A glutamate on one strand of the target lies within reach of both chains of the starting antibody Fv, meeting a lysine and a tyrosine from VL and a phenylalanine from VH. The target is a polyketide cyclase/dehydrase/lipid transport protein from Actinomycetes, or possibly one domain of it. Every structure and every effect on binding described here is computed rather than measured.

Target sequence: MRSVVVCGPRGDEDVWDRYVRPARWPEWSPQIRSVDYPAETLAASTSGIVHGPAGLRVEFEVLDVVEQAAVRSWSWSVSAAGLRMHLRHTVEAAGTGTKTGLTVSGFAPAVLGYLPIARLALHRLVS

Starting antibody: VH: QVQLTESGPGLVAPSQSLSITCTVSGFSRTDYGVHWVRQPPGKGLEWLVVIDYNGYPHYNSALKSRLSISKDNSKSQVFLKMNSLQTDDTAMYYCARLSFDSYWGQGTTLTVSS VL: DIELTQSPATLSVTPGDSVSLSCRASQSVTFMLHWYQQKSHESPRLLIKYIDELVSGIPSRFSGSGSGTDFTLSINSVETEDFGMYFCQQKVQLPFTFGGGTKLEIK

That glutamate is Glu59. Numbering runs sequentially along each chain, not by an antibody convention. Antibody residues are marked VH or VL, and unmarked residues belong to the target. The starting design is the first lead.

## An amide in CDR-L1

What does VL Met32 to Gln do? It is predicted to boost binding. The methionine packs against Pro38 and Ser47. Glutamine keeps the proline contact and hydrogen bonds to both the side chain and backbone of Ser47, which suggests that this spot suits a polar tip. Although the VH Tyr53 bond to Asp64 is lost, this candidate becomes the current lead.

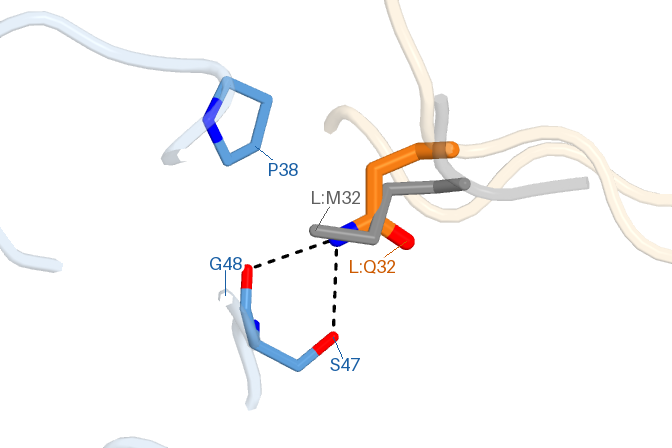
VL Met32 to Gln beside Pro38, Ser47 and Gly48, with the old side chain gray, the new one orange and target residues blue. Each close-up shows one of several predicted models, with close polar atoms joined by dashes; only those that persist from model to model count as bonds in the text.

## Changes across four loops

How does VH Asp31 to Asn fare together with VL Phe31 to Asp, Tyr50 to Val and Leu94 to Phe? Predicted binding is far weaker, and no reliable pose emerges. In the lead, VL Phe31 covers Asp36, Tyr37, Pro38, Gly48 and Ile49, while VL Tyr50 packs on Ile49 and bonds to Glu59. Losing both rings while putting an acid near Asp36 may be responsible, but no mutation is isolated.

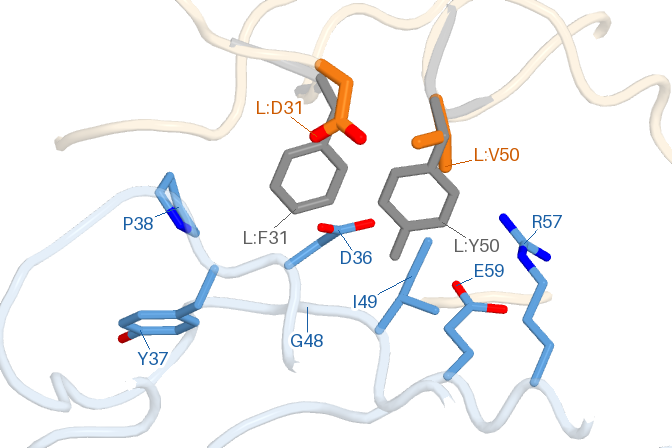
VL Phe31 to Asp and Tyr50 to Val, overlaid on the lead's pose near Asp36, Pro38, Ile49 and Glu59.

## A thioether in CDR-H1

What follows from VH Tyr32 to Met? The mutation is predicted to be neutral, and the lead stays. The tyrosine rests on Ser77 and hydrogen bonds to Arg84, whereas methionine makes no lasting contact. Those interactions apparently contribute little.

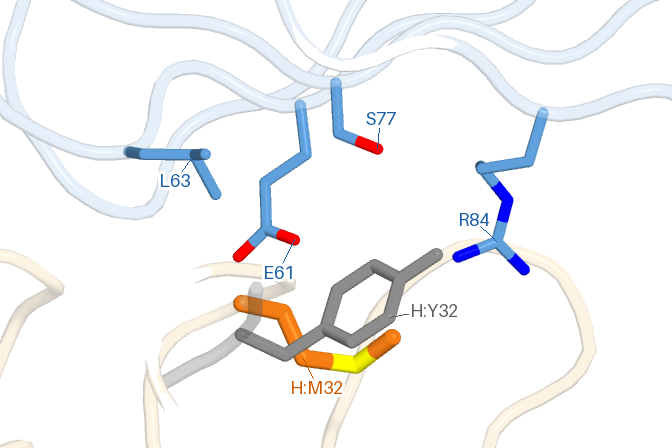
VH Tyr32 to Met near Glu61, Leu63, Ser77 and Arg84.

## Two second loops

What if VH Asn54 to Arg accompanies VL Tyr50 to Phe? The pair is computed to be strongly unfavorable, leaving the pose uncertain. The asparagine bonds to Asp64 in the lead, and arginine is much longer. Phenylalanine keeps the tyrosine's ring but lacks the hydroxyl that can bond to Glu59. Either change could be costly.

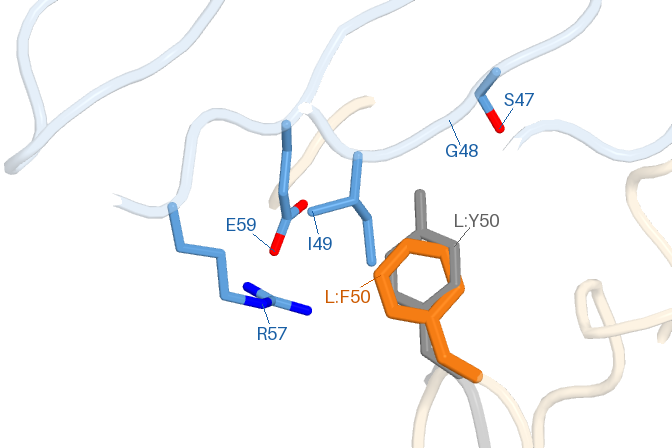
VL Tyr50 to Phe near Ile49, Arg57 and Glu59.

## Two branched side chains

How do VH Asp52 to Leu and VL Phe31 to Val perform? They are predicted to destabilize the complex greatly, again without a dependable pose. VH Asp52 only grazes the target around Ser45 and Asp64, where leucine may suit the polar surroundings poorly. Valine offers less surface than the ring near Pro38. Their effects cannot be separated.

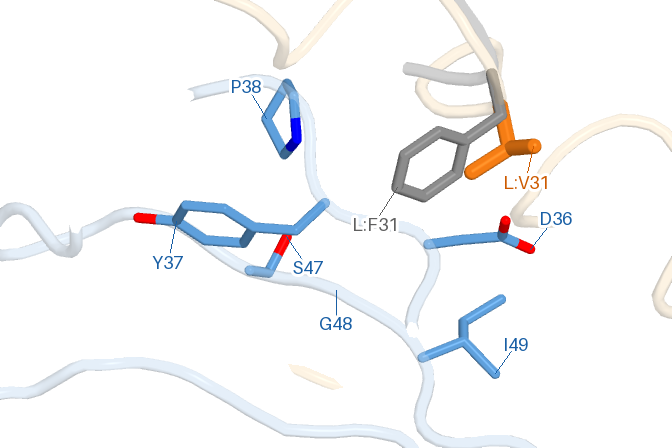
VL Phe31 to Val near Asp36, Tyr37, Pro38 and Ile49.

## Hydroxyls and charges

What comes of VH Tyr32 to Phe, Ser99 to Ala and Asp101 to Glu, with VL Thr30 to Lys? Predicted binding is much stronger, and all four mutations enter the current lead.

VH Phe32 gives up the Arg84 bond and packs against Glu61, Leu63 and Ser77. VH Ala99 still touches Glu61, without serine's hydrogen bond. The longer VH Glu101 reaches Arg84 for a salt bridge, and VL Lys30 bonds to the Pro38 backbone, which threonine scarcely approached. VL Lys91 takes over from VL Gln32 in bonding to Ser47, though the glutamine's backbone bond remains. Better packing and longer reach plausibly help, but the credit is shared.

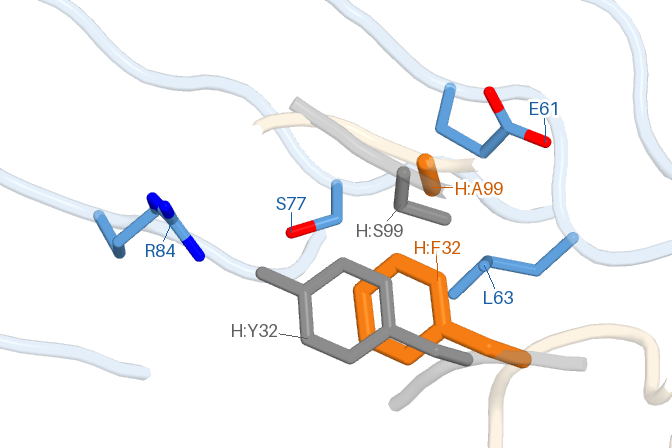
VH Tyr32 to Phe and Ser99 to Ala near Glu61, Leu63, Ser77 and Arg84.

## Rearranging the rings

Where do VH Asp31 to Tyr and Arg97 to His, plus VL Phe31 to Ile and Lys91 to Tyr, take the design? The set is predicted to diminish binding. The pose shifts: VH Tyr31 meets Leu63 and Asp64, VH His97 meets Ser45, and VL Tyr91 packs on Pro38 and Ser47. VL Ile31 leaves the Pro38 patch for Arg57, while VL Lys30 and Gln32 lose their backbone bonds. The new contacts seem not to repay those losses.

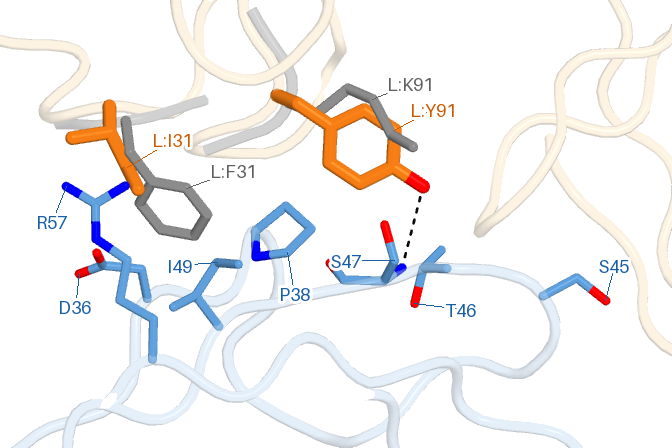
VL Phe31 to Ile and Lys91 to Tyr near Pro38, Ser47 and Arg57, with the lead overlaid on the candidate's pose.

## Asparagine and serine in VH

What is the effect of VH Gly33 to Asn with VH Tyr53 to Ser? The combination is predicted to be beneficial and becomes the current lead. Glycine only brushes Ser45, but asparagine bonds to it and to the Leu63 backbone. Serine bonds to Asp64, where the tyrosine no longer held a contact. Compact polar groups appear to fit this strand edge, though neither is tested alone.

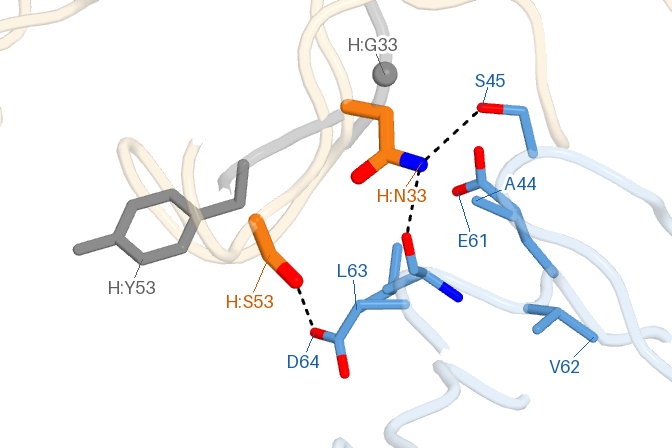
VH Gly33 to Asn and Tyr53 to Ser near Ser45, Leu63 and Asp64.

## Exchanging bases

Does it matter if VH Arg97 to Lys is paired with VL Lys30 to Arg? Predicted binding hardly changes, so neither is kept. VH Lys97 still puts a positive charge near Arg84. VL Arg30 packs on Pro38 without the backbone bond, and VL Lys91 loses its Ser47 bond, at little apparent net cost.

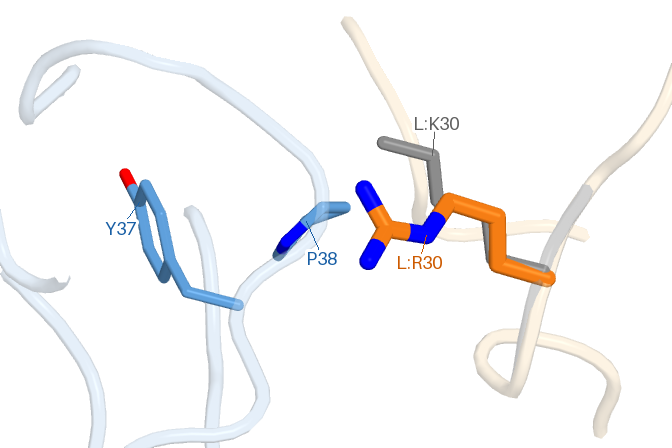
VL Lys30 to Arg beside Tyr37 and Pro38.

## Both flanks of the site

What about VH Ser53 to Asn alongside VL Lys30 to Thr? This is computed to be unfavorable. The asparagine keeps the Asp64 bond and adds contacts with Val65 and Val66, but the antibody sits differently, with VL Thr30 against Glu59 instead of Pro38. Extra local contacts may not make up for a changed pose.

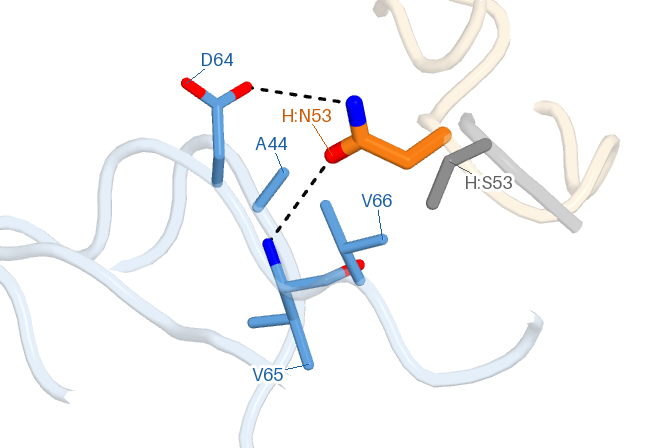
VH Ser53 to Asn near Asp64, Val65 and Val66, with the lead overlaid on the candidate's pose.

## Around the center

How does the complex respond to VH Val50 to Arg, Arg97 to Lys and Phe100 to Arg, with VL Phe96 to Leu? They are predicted to be severely deleterious, and no pose is convincing. In the lead, VH Phe100 lies across Glu59, Phe60, Glu61, Ser77, Ser79 and Arg84, while VH Val50 and VL Phe96 sit by Ser45. Replacing the central ring with a charge is one possible cause, as is crowding from VH Arg50.

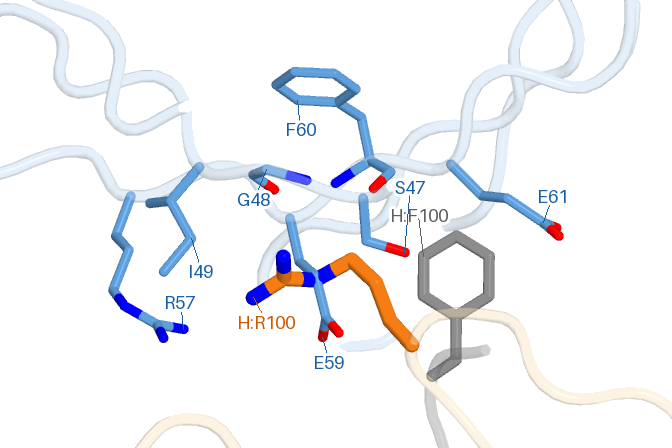
VH Phe100 to Arg, overlaid on the lead's pose near Glu59, Phe60 and Glu61.

## Glutamine near the proline

What does VL Phe31 to Gln do alone? Predicted binding is about the same, and the lead stands. Of the ring's contacts from Asp36 to Ile49, glutamine keeps only Asp36. The ring therefore looks dispensable in this lead, a caution against blaming its removal for the earlier setbacks.

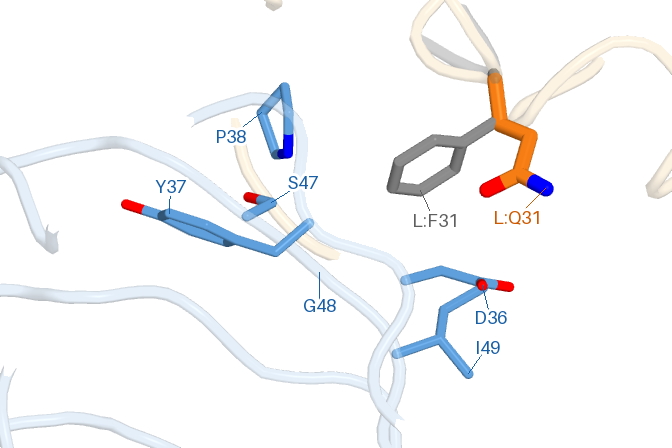
VL Phe31 to Gln near Asp36, Tyr37, Pro38 and Ile49.

## Proline in CDR-H3

How is VH Ala99 to Pro received? It is predicted to destabilize the complex sharply. Alanine's packing on Glu61 disappears, and proline merely skims Ser47. VH Arg97 gains a salt bridge to Glu61, while VL Lys91 moves from Ser47 to the Ser45 backbone. Proline's constrained backbone probably reshapes the loop carrying VH Phe100.

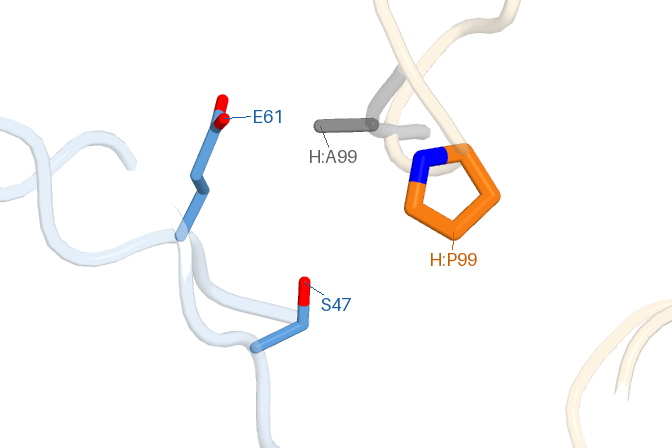
VH Ala99 to Pro near Ser47 and Glu61.

## Lysine in CDR-H2

What happens with VH Asn54 to Lys? It is computed to be neutral and is not adopted. Lysine keeps the Asp64 contact and reaches Val66 and Arg88, where repulsion may cancel the added packing. Tolerance of a long base here hints that VL Tyr50 to Phe drove the earlier paired loss, though both the residue and the lead differ.

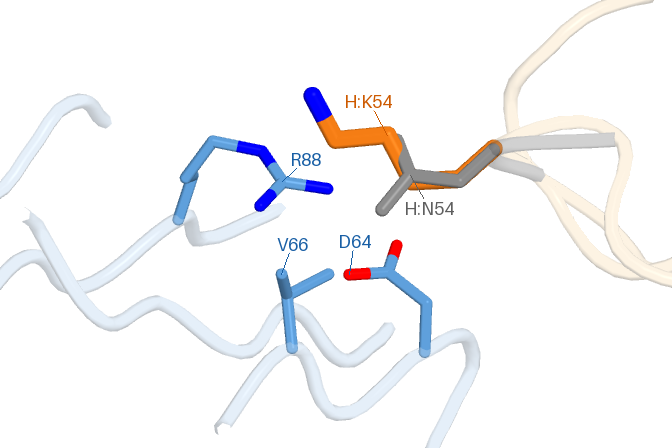
VH Asn54 to Lys near Asp64, Val66 and Arg88.

## An amide in CDR-L2

What does VL Glu53 to Gln change? Predicted binding is essentially unaltered, leaving the lead in place. The salt bridge to Arg57 becomes a hydrogen bond, but an acid is also removed from beside Glu59. The two effects may balance.

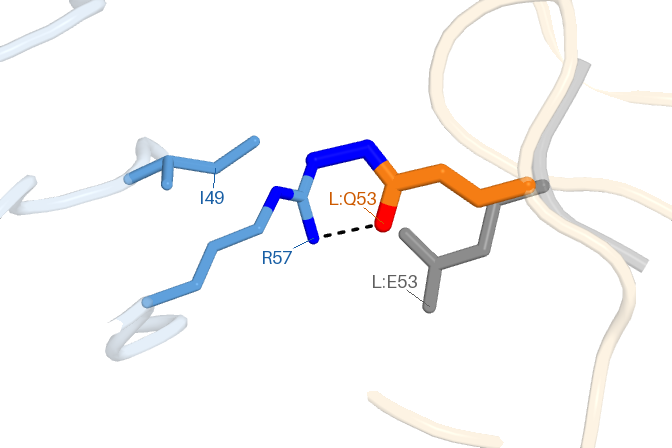
VL Glu53 to Gln near Ile49 and Arg57.

## Tyrosine in CDR-H1

How does VH His35 to Tyr turn out? It is predicted to diminish binding. Both rings make only marginal contact with Ser45, but VH Asp52 loses its packing on Asp64 and VH His58 loses Ala44. The larger ring may displace CDR-H2 indirectly.

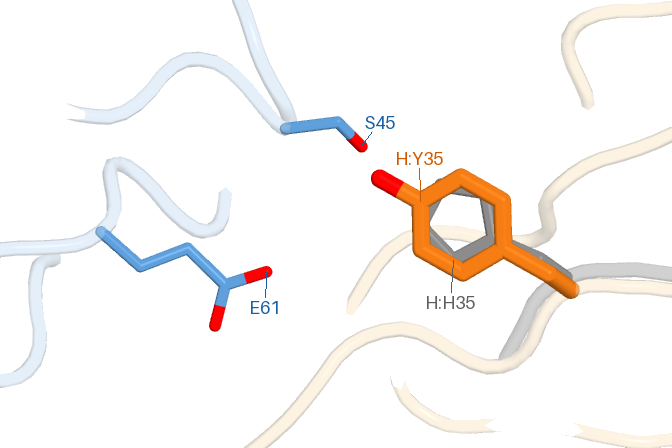
VH His35 to Tyr near Ser45 and Glu61.

The best design overall is the lead reached with VH Asn33 and Ser53. It also carries VH Phe32, Ala99 and Glu101 and VL Lys30 and Gln32, and its predicted binding is far stronger than the starting antibody's.

Final antibody: VH: QVQLTESGPGLVAPSQSLSITCTVSGFSRTDFNVHWVRQPPGKGLEWLVVIDSNGYPHYNSALKSRLSISKDNSKSQVFLKMNSLQTDDTAMYYCARLAFESYWGQGTTLTVSS VL: DIELTQSPATLSVTPGDSVSLSCRASQSVKFQLHWYQQKSHESPRLLIKYIDELVSGIPSRFSGSGSGTDFTLSINSVETEDFGMYFCQQKVQLPFTFGGGTKLEIK

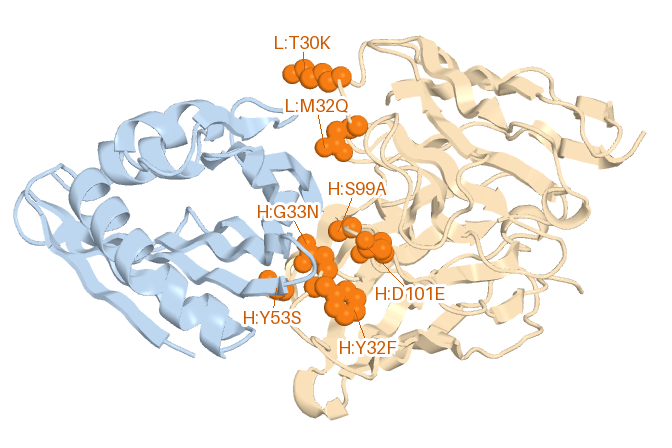
The final complex, with the target pale blue, the antibody pale orange and the mutated side chains as orange spheres.

The predictions favor keeping the center intact: an aromatic VH Phe100 across Glu59 to Glu61, a small VH Ala99 beside it, and VL Lys49 and Tyr50 supplying a positive charge and a hydroxyl to Glu59. Support for the two rings comes from contacts and combined mutations only.

Around that center, the modelled interface favors hydrogen-bonding side chains: VL Gln32 and Lys91 at Ser47, VL Lys30 at the Pro38 backbone, VH Asn33 between Ser45 and Leu63, and a short VH Ser53 at Asp64. VL positions 31 and 53 and VH positions 32 and 54 each tolerate a substitution. The predictions argue against proline at VH 99, tyrosine at VH 35, and combinations that add contacts while shifting the pose.